Editing a nanobody against an Imm1 family immunity protein

A tyrosine sits on a strand of the target, just past a glutamine, a proline, a glycine and an asparagine, with two nanobody side chains resting against it. The target is an Imm1 family immunity protein from Klenkia terrae, possibly one domain of it. All structures and binding effects here are computed, not measured, and could be mistaken.

Target: MSTGTDVTMTWDGDGDRDPLSAPTTTDLTAAIERLDGARWSLVTVHRADGDLVVGGSAARGLIVYADLGPGRCWTALGTDRAGEDEVELVAGGQPGNYPSRVVLGLDAAVAAAAAFLTTGSLAPEIGWEEN

Starting nanobody: QVQLQESGGGLVQAGGSLRLSCAASGRTDIIKIMAWFRQTPGKEREFVAAIRLHIDATLYADSVKGRLTISRGNAKNTVSLQMNVLKPDDTAVYYCAASEGMFGYKYDYWGQGTQVTVSS

The two are predicted to dock like this:
């Protein structure tokens, strides 16, 4: 099955990076594992039907956000879905204080991103908060 | 397409508190981030605080951490900046800004500004 040229992956870092066309799940996993909240702090999957963003640090915590169009935005929930403690993370080069309920571990973030890459859908095993 | 209106500025004694508000109108559904900047005479505009509206994630400049708090306001499409333990150095015009980008920081919309003056 061909994913076509409509699916791309971008990431932050040096600023002049060309998008990766037709990324594989291996490409995506490697990009997310590289996130360190410093030189590398954001990965975005671009599809015709929406974007999914993974930000933060593989070691410290990750944020996953899906923008499927106006009024159709979703934030992935971590295991503590009611958590309000602040976690300081850098995403897209920007520090921020994030409520702990939206902070995911590496495996969950990769699963959410891979599902979106391959299907365009929100991973069903992940909790999602609609905005 | 988006208009931003600040309010709540004024004159306050050092050590005092002030609460600024910014109301967004128009196509507010496209706004991902709202922020406060300030500008003192003769200086470049300076970032103060931001909030990602869908996540309630906040960011503060180091110079204001612990004294200023950005939050969603009580009214629809409003954010507030609670300013405590004010110093003369906090005197500035405070601008509300908004971005359509979730993690990029190009601020597409700006308010007219509200004056905050902290007397010693």
């Amino acid at each position: 099955m061909s994913t076509g040229t409509d699916v791309t992956m971008t990431w932050d870092g040096d600023g002049d990076r060309d998008p990766l066309s037709a990324p594989t799940t291996t490409d995506l996993t490697a990009a997310i594992e590289r996130l360190d909240g410093a030189r590398w702090s954001l990965v975005t999957v671009h599809r015709a039907d929406g974007d999914l963003v993974v930000g933060g640090s593989a070691a410290r915590g990750l944020i996953v956000y899906a923008d499927l169009g106006p009024g159709r935005c979703w934030t992935a929930l971590g295991t503590d879905r009611a958590g309000e403690d602040e976690v300081e993370l850098v995403a897209g080069g920007q520090p921020g204080n994030y409520p702990s309920r939206v902070v995911l571990g590496l495996d969950a973030a990769v699963a959410a991103a891979a599902a979106f890459l391959t299907t365009g859908s929100l991973a069903p095993e992940i909790g999602w908060e609609e905005n | 397409q988006v208009q931003l209106q600040e309010s709540g500025g004024g004159l306050v004694q050092a050590g005092g508190s002030l609460r600024l508000s910014c109301a967004a109108s128009g196509r507010t559904d496209i706004i991902k981030i709202m922020a406060w900047f300030r500008q003192t005479p003769g200086k470049e505009r300076e970032f103060v605080a931001a909030i990602r509206l869908h996540i309630d994630a906040t960011l503060y400049a180091d110079s204001v951490k612990g004294r200023l708090t950005i939050s969603r306001g009580n009214a629809k499409n409003t954010v507030s900046l609670q300013m405590n333990v004010l110093k003369p150095d906090d005197t500035a015009v405070y601008y509300c800004a908004a971005s359509e980008g979730m993690f990029g920081y190009k601020y597409d919309y700006w308010g007219q500004g509200t004056q905050v003056t902290v007397s010693s």

Numbering runs sequentially along each chain, without an antibody scheme. That tyrosine is the target's Y98, and the side chains are I55 and A57 in the binder's CDR2. Nearby, the binder's T58 pairs backbones with the target's N97. In CDR1, K32 forms a salt bridge with the target's D67, while F103 in CDR3 lies against the target's L42, V53 and A91. Each mutant is built on, and compared with, the best design so far: the baseline.

Mutant 1. With R52Y in CDR2 and Y105P in CDR3, the interface is predicted to be more stable. The binder's R52 only grazes the target, whereas Y52 hydrogen-bonds to the target's Q94, and P105 keeps the old tyrosine's packing on that residue. The binder's H54 also gains hydrogen bonds to the target's Y65 and T75 and leans on C73. These new bonds may help, but neither edit can be credited alone. Both carry forward.

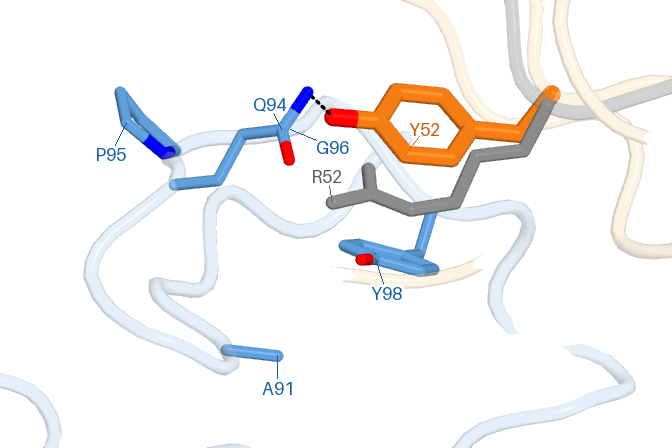
R52Y near the target's Q94, P95 and Y98, with the old side chain gray, the new one orange and target residues blue. Each close-up shows one of several predicted models, with close polar atoms joined by dashes; the text follows the consensus of the predictions, so the two can differ.

Mutant 2. Introduced into CDR3, K106E is a neutral change for predicted binding. Neither lysine nor glutamate holds a steady contact with the target, which probably explains why reversing the charge matters so little. The binder's H54 loses its bond to the target's T75 at no evident cost. The baseline stays.

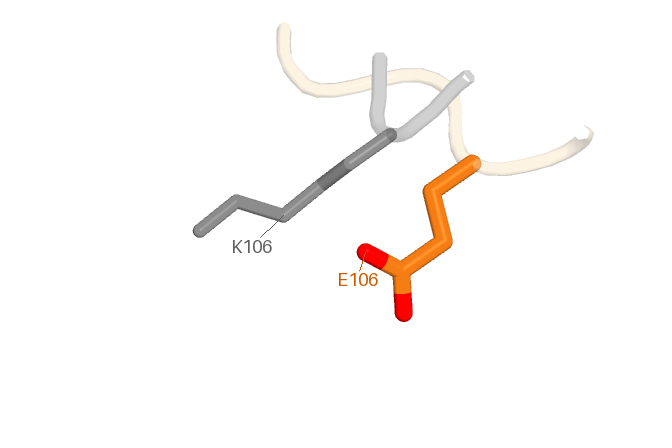
K106E, with no target residue close enough to draw.

Mutant 3. Next come Y52H and A57V, both in CDR2. The computed verdict is a loss. In the baseline, Y52 bonds to the target's Q94 and A57 touches its Y98, but the mutant has no reliable pose to compare. Histidine may fall short of Q94, or valine may crowd Y98. Both edits are dropped.

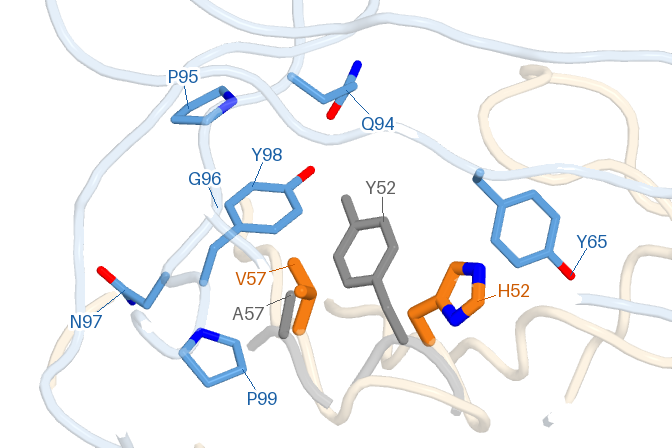
Y52H and A57V beside the target's Q94, P95, N97 and Y98.

Mutant 4. Carrying Y52M and L59Q in CDR2, the modelled complex appears far more stable than the baseline. M52 trades the hydrogen bond to the target's Q94 for packing on Y98, where a flexible, nonpolar side chain plausibly suits the aromatic ring. Q59 only brushes the target's P95, which leucine rested on. Elsewhere, the binder's F103 reaches the target's I63, and the binder's D56 moves away from the like-charged E129 of the target. This pair makes the new baseline.

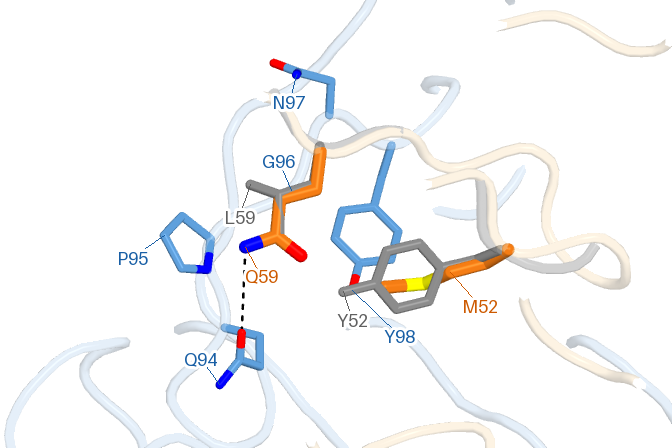
Y52M and L59Q along the target's strand from Q94 to Y98.

Mutant 5. With A57I and T58Q in CDR2, predicted affinity falls sharply. These positions normally touch the target's Y98 and pair with its N97, and no dependable pose emerges once they change. This is the second setback involving a larger residue at 57, hinting at limited room, though each comes with another edit. Neither change is kept.

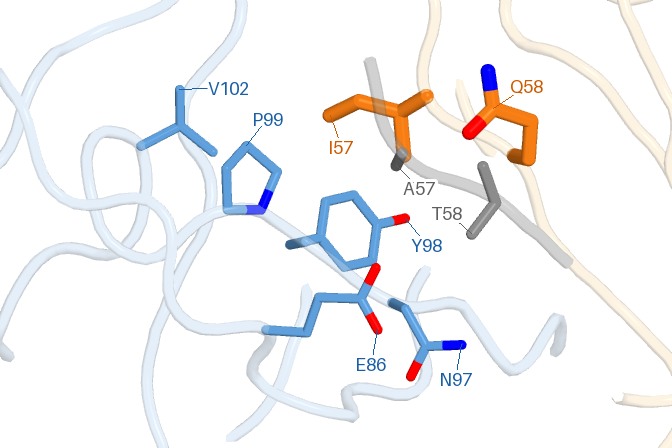
A57I and T58Q near the target's E86, N97 and Y98.

Mutant 6. After I55N and T58S in CDR2, the interface is predicted to be much less stable. The binder's I55 nestles among the target's Y65, T75, Y98 and V102, a largely nonpolar patch that would be expected to suit asparagine poorly. Serine, meanwhile, lacks threonine's methyl group and its preference for strands. The pose is too uncertain to say which matters, and the baseline stands.

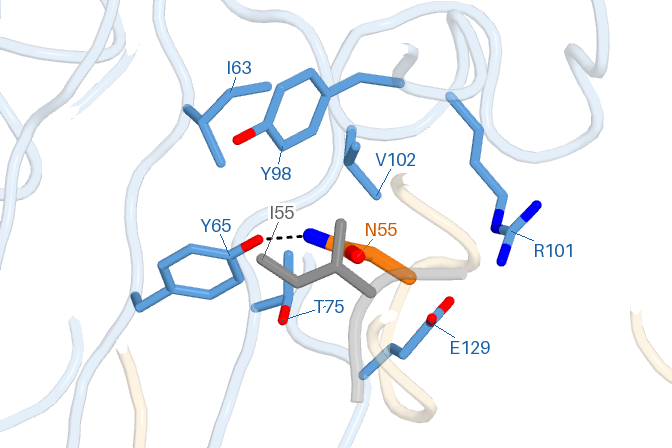
I55N among the target's Y65, T75, Y98 and V102.

Mutant 7. Together, Q59L in CDR2 and K106E in CDR3 are neutral for computed binding. Leucine again rests on the target's P95, E106 still finds no partner, and the binder's F103 slips off the target's I63. Since K106E was neutral alone, position 59 seems to accept either residue, suggesting that M52 supplies most of mutant 4's gain. The baseline keeps Q59 and K106.

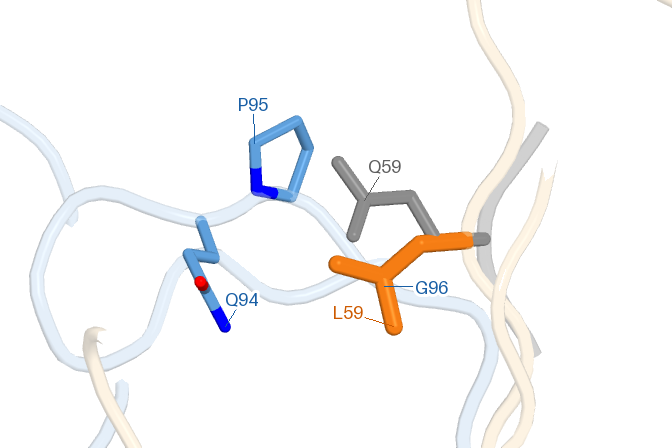
Q59L beside the target's Q94, P95 and G96.

Mutant 8. The edit is H54G, in CDR2, and the predicted verdict is a gain. Histidine hydrogen-bonds to the target's Y65 and packs against Y65, C73 and N131, while glycine merely skims R101, E129 and N131. Two contacts appear elsewhere: the binder's F103 meets the target's Y65, and the binder's framework K65 forms a salt bridge with the target's E88. Glycine may relieve strain or crowding, letting the nanobody settle differently. G54 joins the baseline.

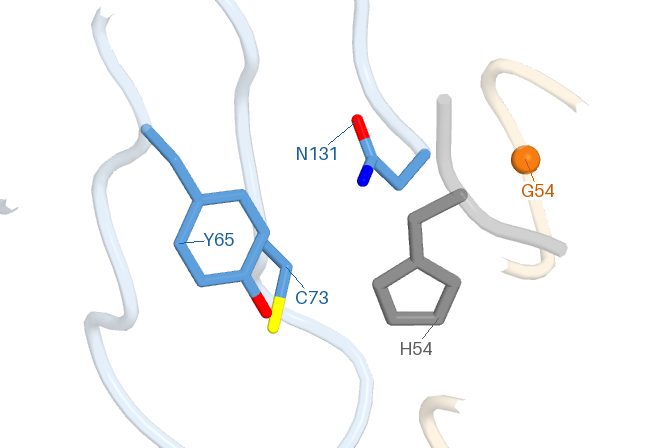
H54G near the target's Y65, C73 and N131.

Mutant 9. Carrying K32F in CDR1 and M52W in CDR2, the modelled complex appears far less stable. F32 still touches the target's Y65 but cannot replace lysine's salt bridge to D67. W52 lies against the target's Q94 instead of Y98, and the framework salt bridge to E88 also goes. Either the lost charge pairing or the displaced packing could be responsible. Both edits are discarded.

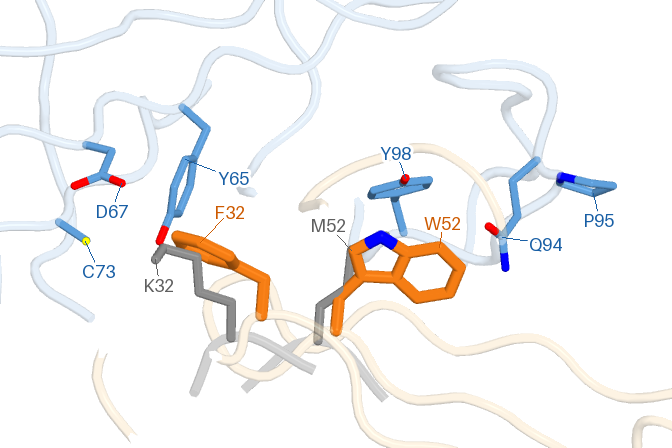
K32F and M52W with the target's Y65, D67, Q94 and Y98.

Mutant 10. With T58F alone in CDR2, predicted affinity drops steeply. The backbone pairing with the target's N97 survives, and the ring adds packing on E86 and N97, although the binder's F103 leaves the target's Y65. The contacts do not readily explain so large a loss. Threonine may support the local strand shape in a way phenylalanine cannot. T58 stays.

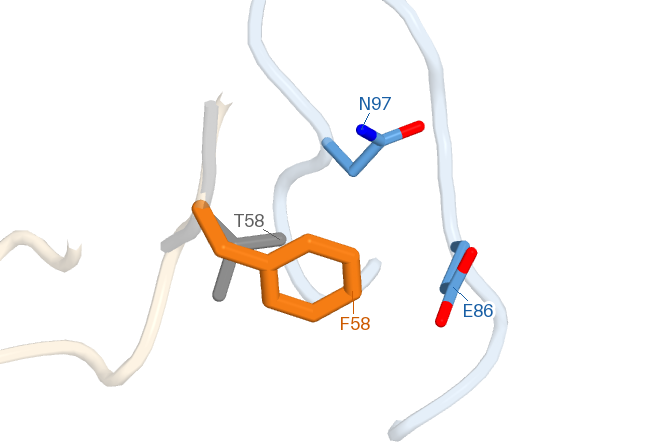
T58F beside the target's E86 and N97.

Mutant 11. After I30F in CDR1 and A57G in CDR2, the interface is predicted to be about as stable as before. F30 rests on the target's P70 just as isoleucine does, while G57 gives up most of the contact with Y98. Among other shifts, the binder's D56 gains a salt bridge to the target's R101 and the framework bridge to E88 disappears. The changes may offset one another, and the baseline is unchanged.

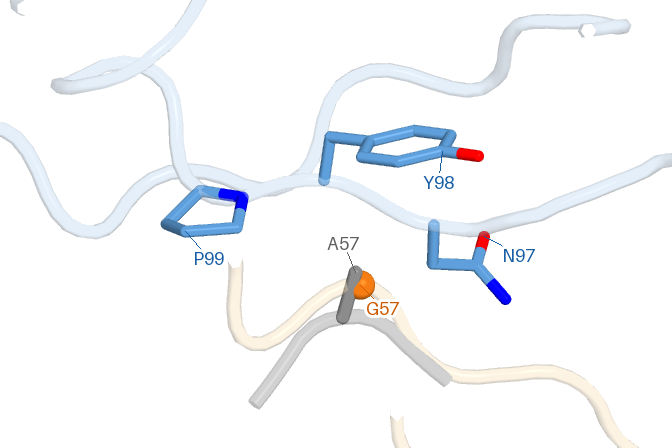
A57G next to the target's N97, Y98 and P99.

Mutant 12. In CDR1, D29F makes little difference to predicted binding. Aspartate's backbone hydrogen-bonds to that of the target's G71, whereas phenylalanine leans on neighboring P70. One modest contact with this loop seems to substitute for another. D29 is retained.

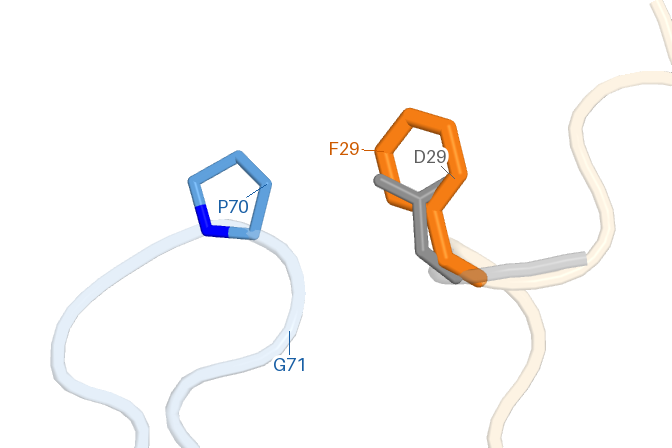
D29F at the target's P70 and G71.

Mutant 13. Now come T58K in CDR2 and M102T in CDR3. The computed verdict is a large loss. K58 preserves the pairing with the target's N97, and T102 still touches the target's Y65. The binder's K32 and F103 lose their packing on that tyrosine, while its I55 moves onto it. The cause is unclear, but all four replacements of T58 have accompanied steep declines. Neither edit is kept.

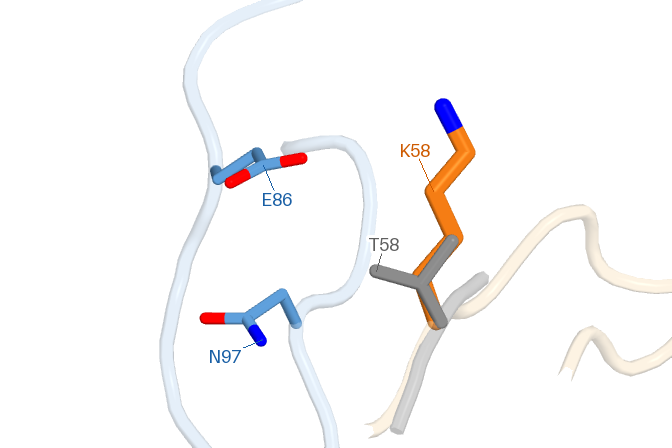
T58K near the target's E86 and N97.

Mutant 14. Carrying G104D in CDR3, the modelled complex appears more stable. Glycine grazes the target's Q94, and aspartate has no steady partner, so any benefit is probably indirect, perhaps through loop shape. The binder's D29, I55 and D56 gain contacts with the target's P70, Y65 and R101 respectively, and the bridge to E88 goes. The same shifts occur in neutral mutant 11, so they cannot fully explain the result. D104 enters the baseline.

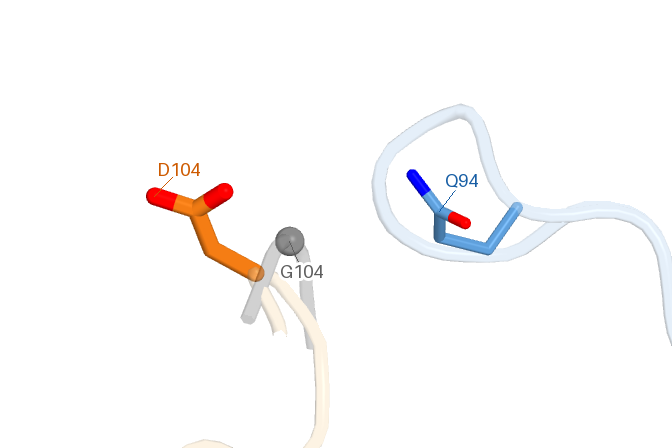
G104D near the target's Q94.

Mutant 15. With D56Y in CDR2, predicted affinity decreases. Aspartate forms a salt bridge with the target's R101, despite sitting close to the negative E129. Tyrosine makes only glancing contact with the target's N97, P99 and R101, and the binder's Q59 loses a hydrogen bond to the backbone of the target's P95. The charge pair seems worth more than the added bulk, and D56 stays.

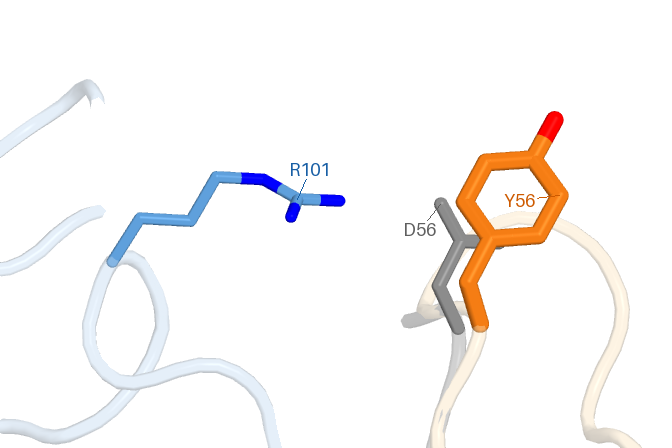
D56Y beside the target's R101.

The best design is mutant 14, which differs from the start by R52M, H54G, L59Q, G104D and Y105P. It is predicted to bind far better than the starting nanobody, with a confidently modelled interface.

Final nanobody: QVQLQESGGGLVQAGGSLRLSCAASGRTDIIKIMAWFRQTPGKEREFVAAIMLGIDATQYADSVKGRLTISRGNAKNTVSLQMNVLKPDDTAVYYCAASEGMFDPKYDYWGQGTQVTVSS

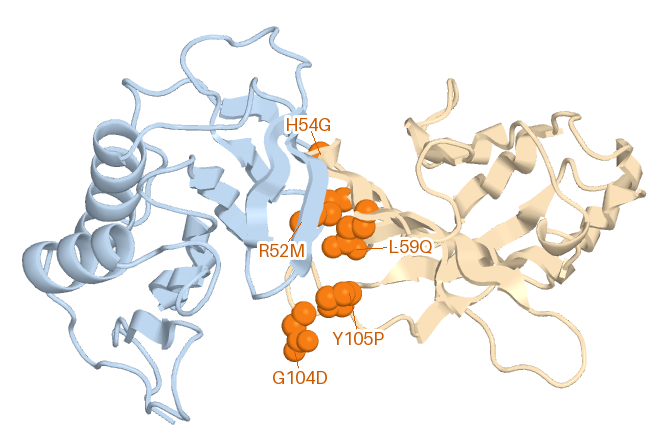
The final complex, with the target pale blue, the binder pale orange and side chains that differ from the start shown as orange spheres.

For this target, the predictions favor a binder whose CDR2 pairs with the strand at N97 and surrounds Y98 with modest nonpolar side chains: methionine at 52, isoleucine at 55 and a small residue at 57. They favor threonine at 58 and glycine over histidine at 54. In CDR3, F103 covers the target's L42, V53, I63, Y65 and A91, with M102 also on Y65 and P105 on Q94. Aspartate at 104 is preferred to glycine, for unclear reasons. The binder's K32 and D56 supply opposite charges for the target's D67 and R101, while its positions 29, 30, 59 and 106 appear tolerant.

The clearest edits to avoid are aromatics at 56 and 58. Evidence from paired edits also cautions against other replacements of T58, extra bulk at 57, a polar residue at 55, histidine or tryptophan at 52, and removing the charge at 32.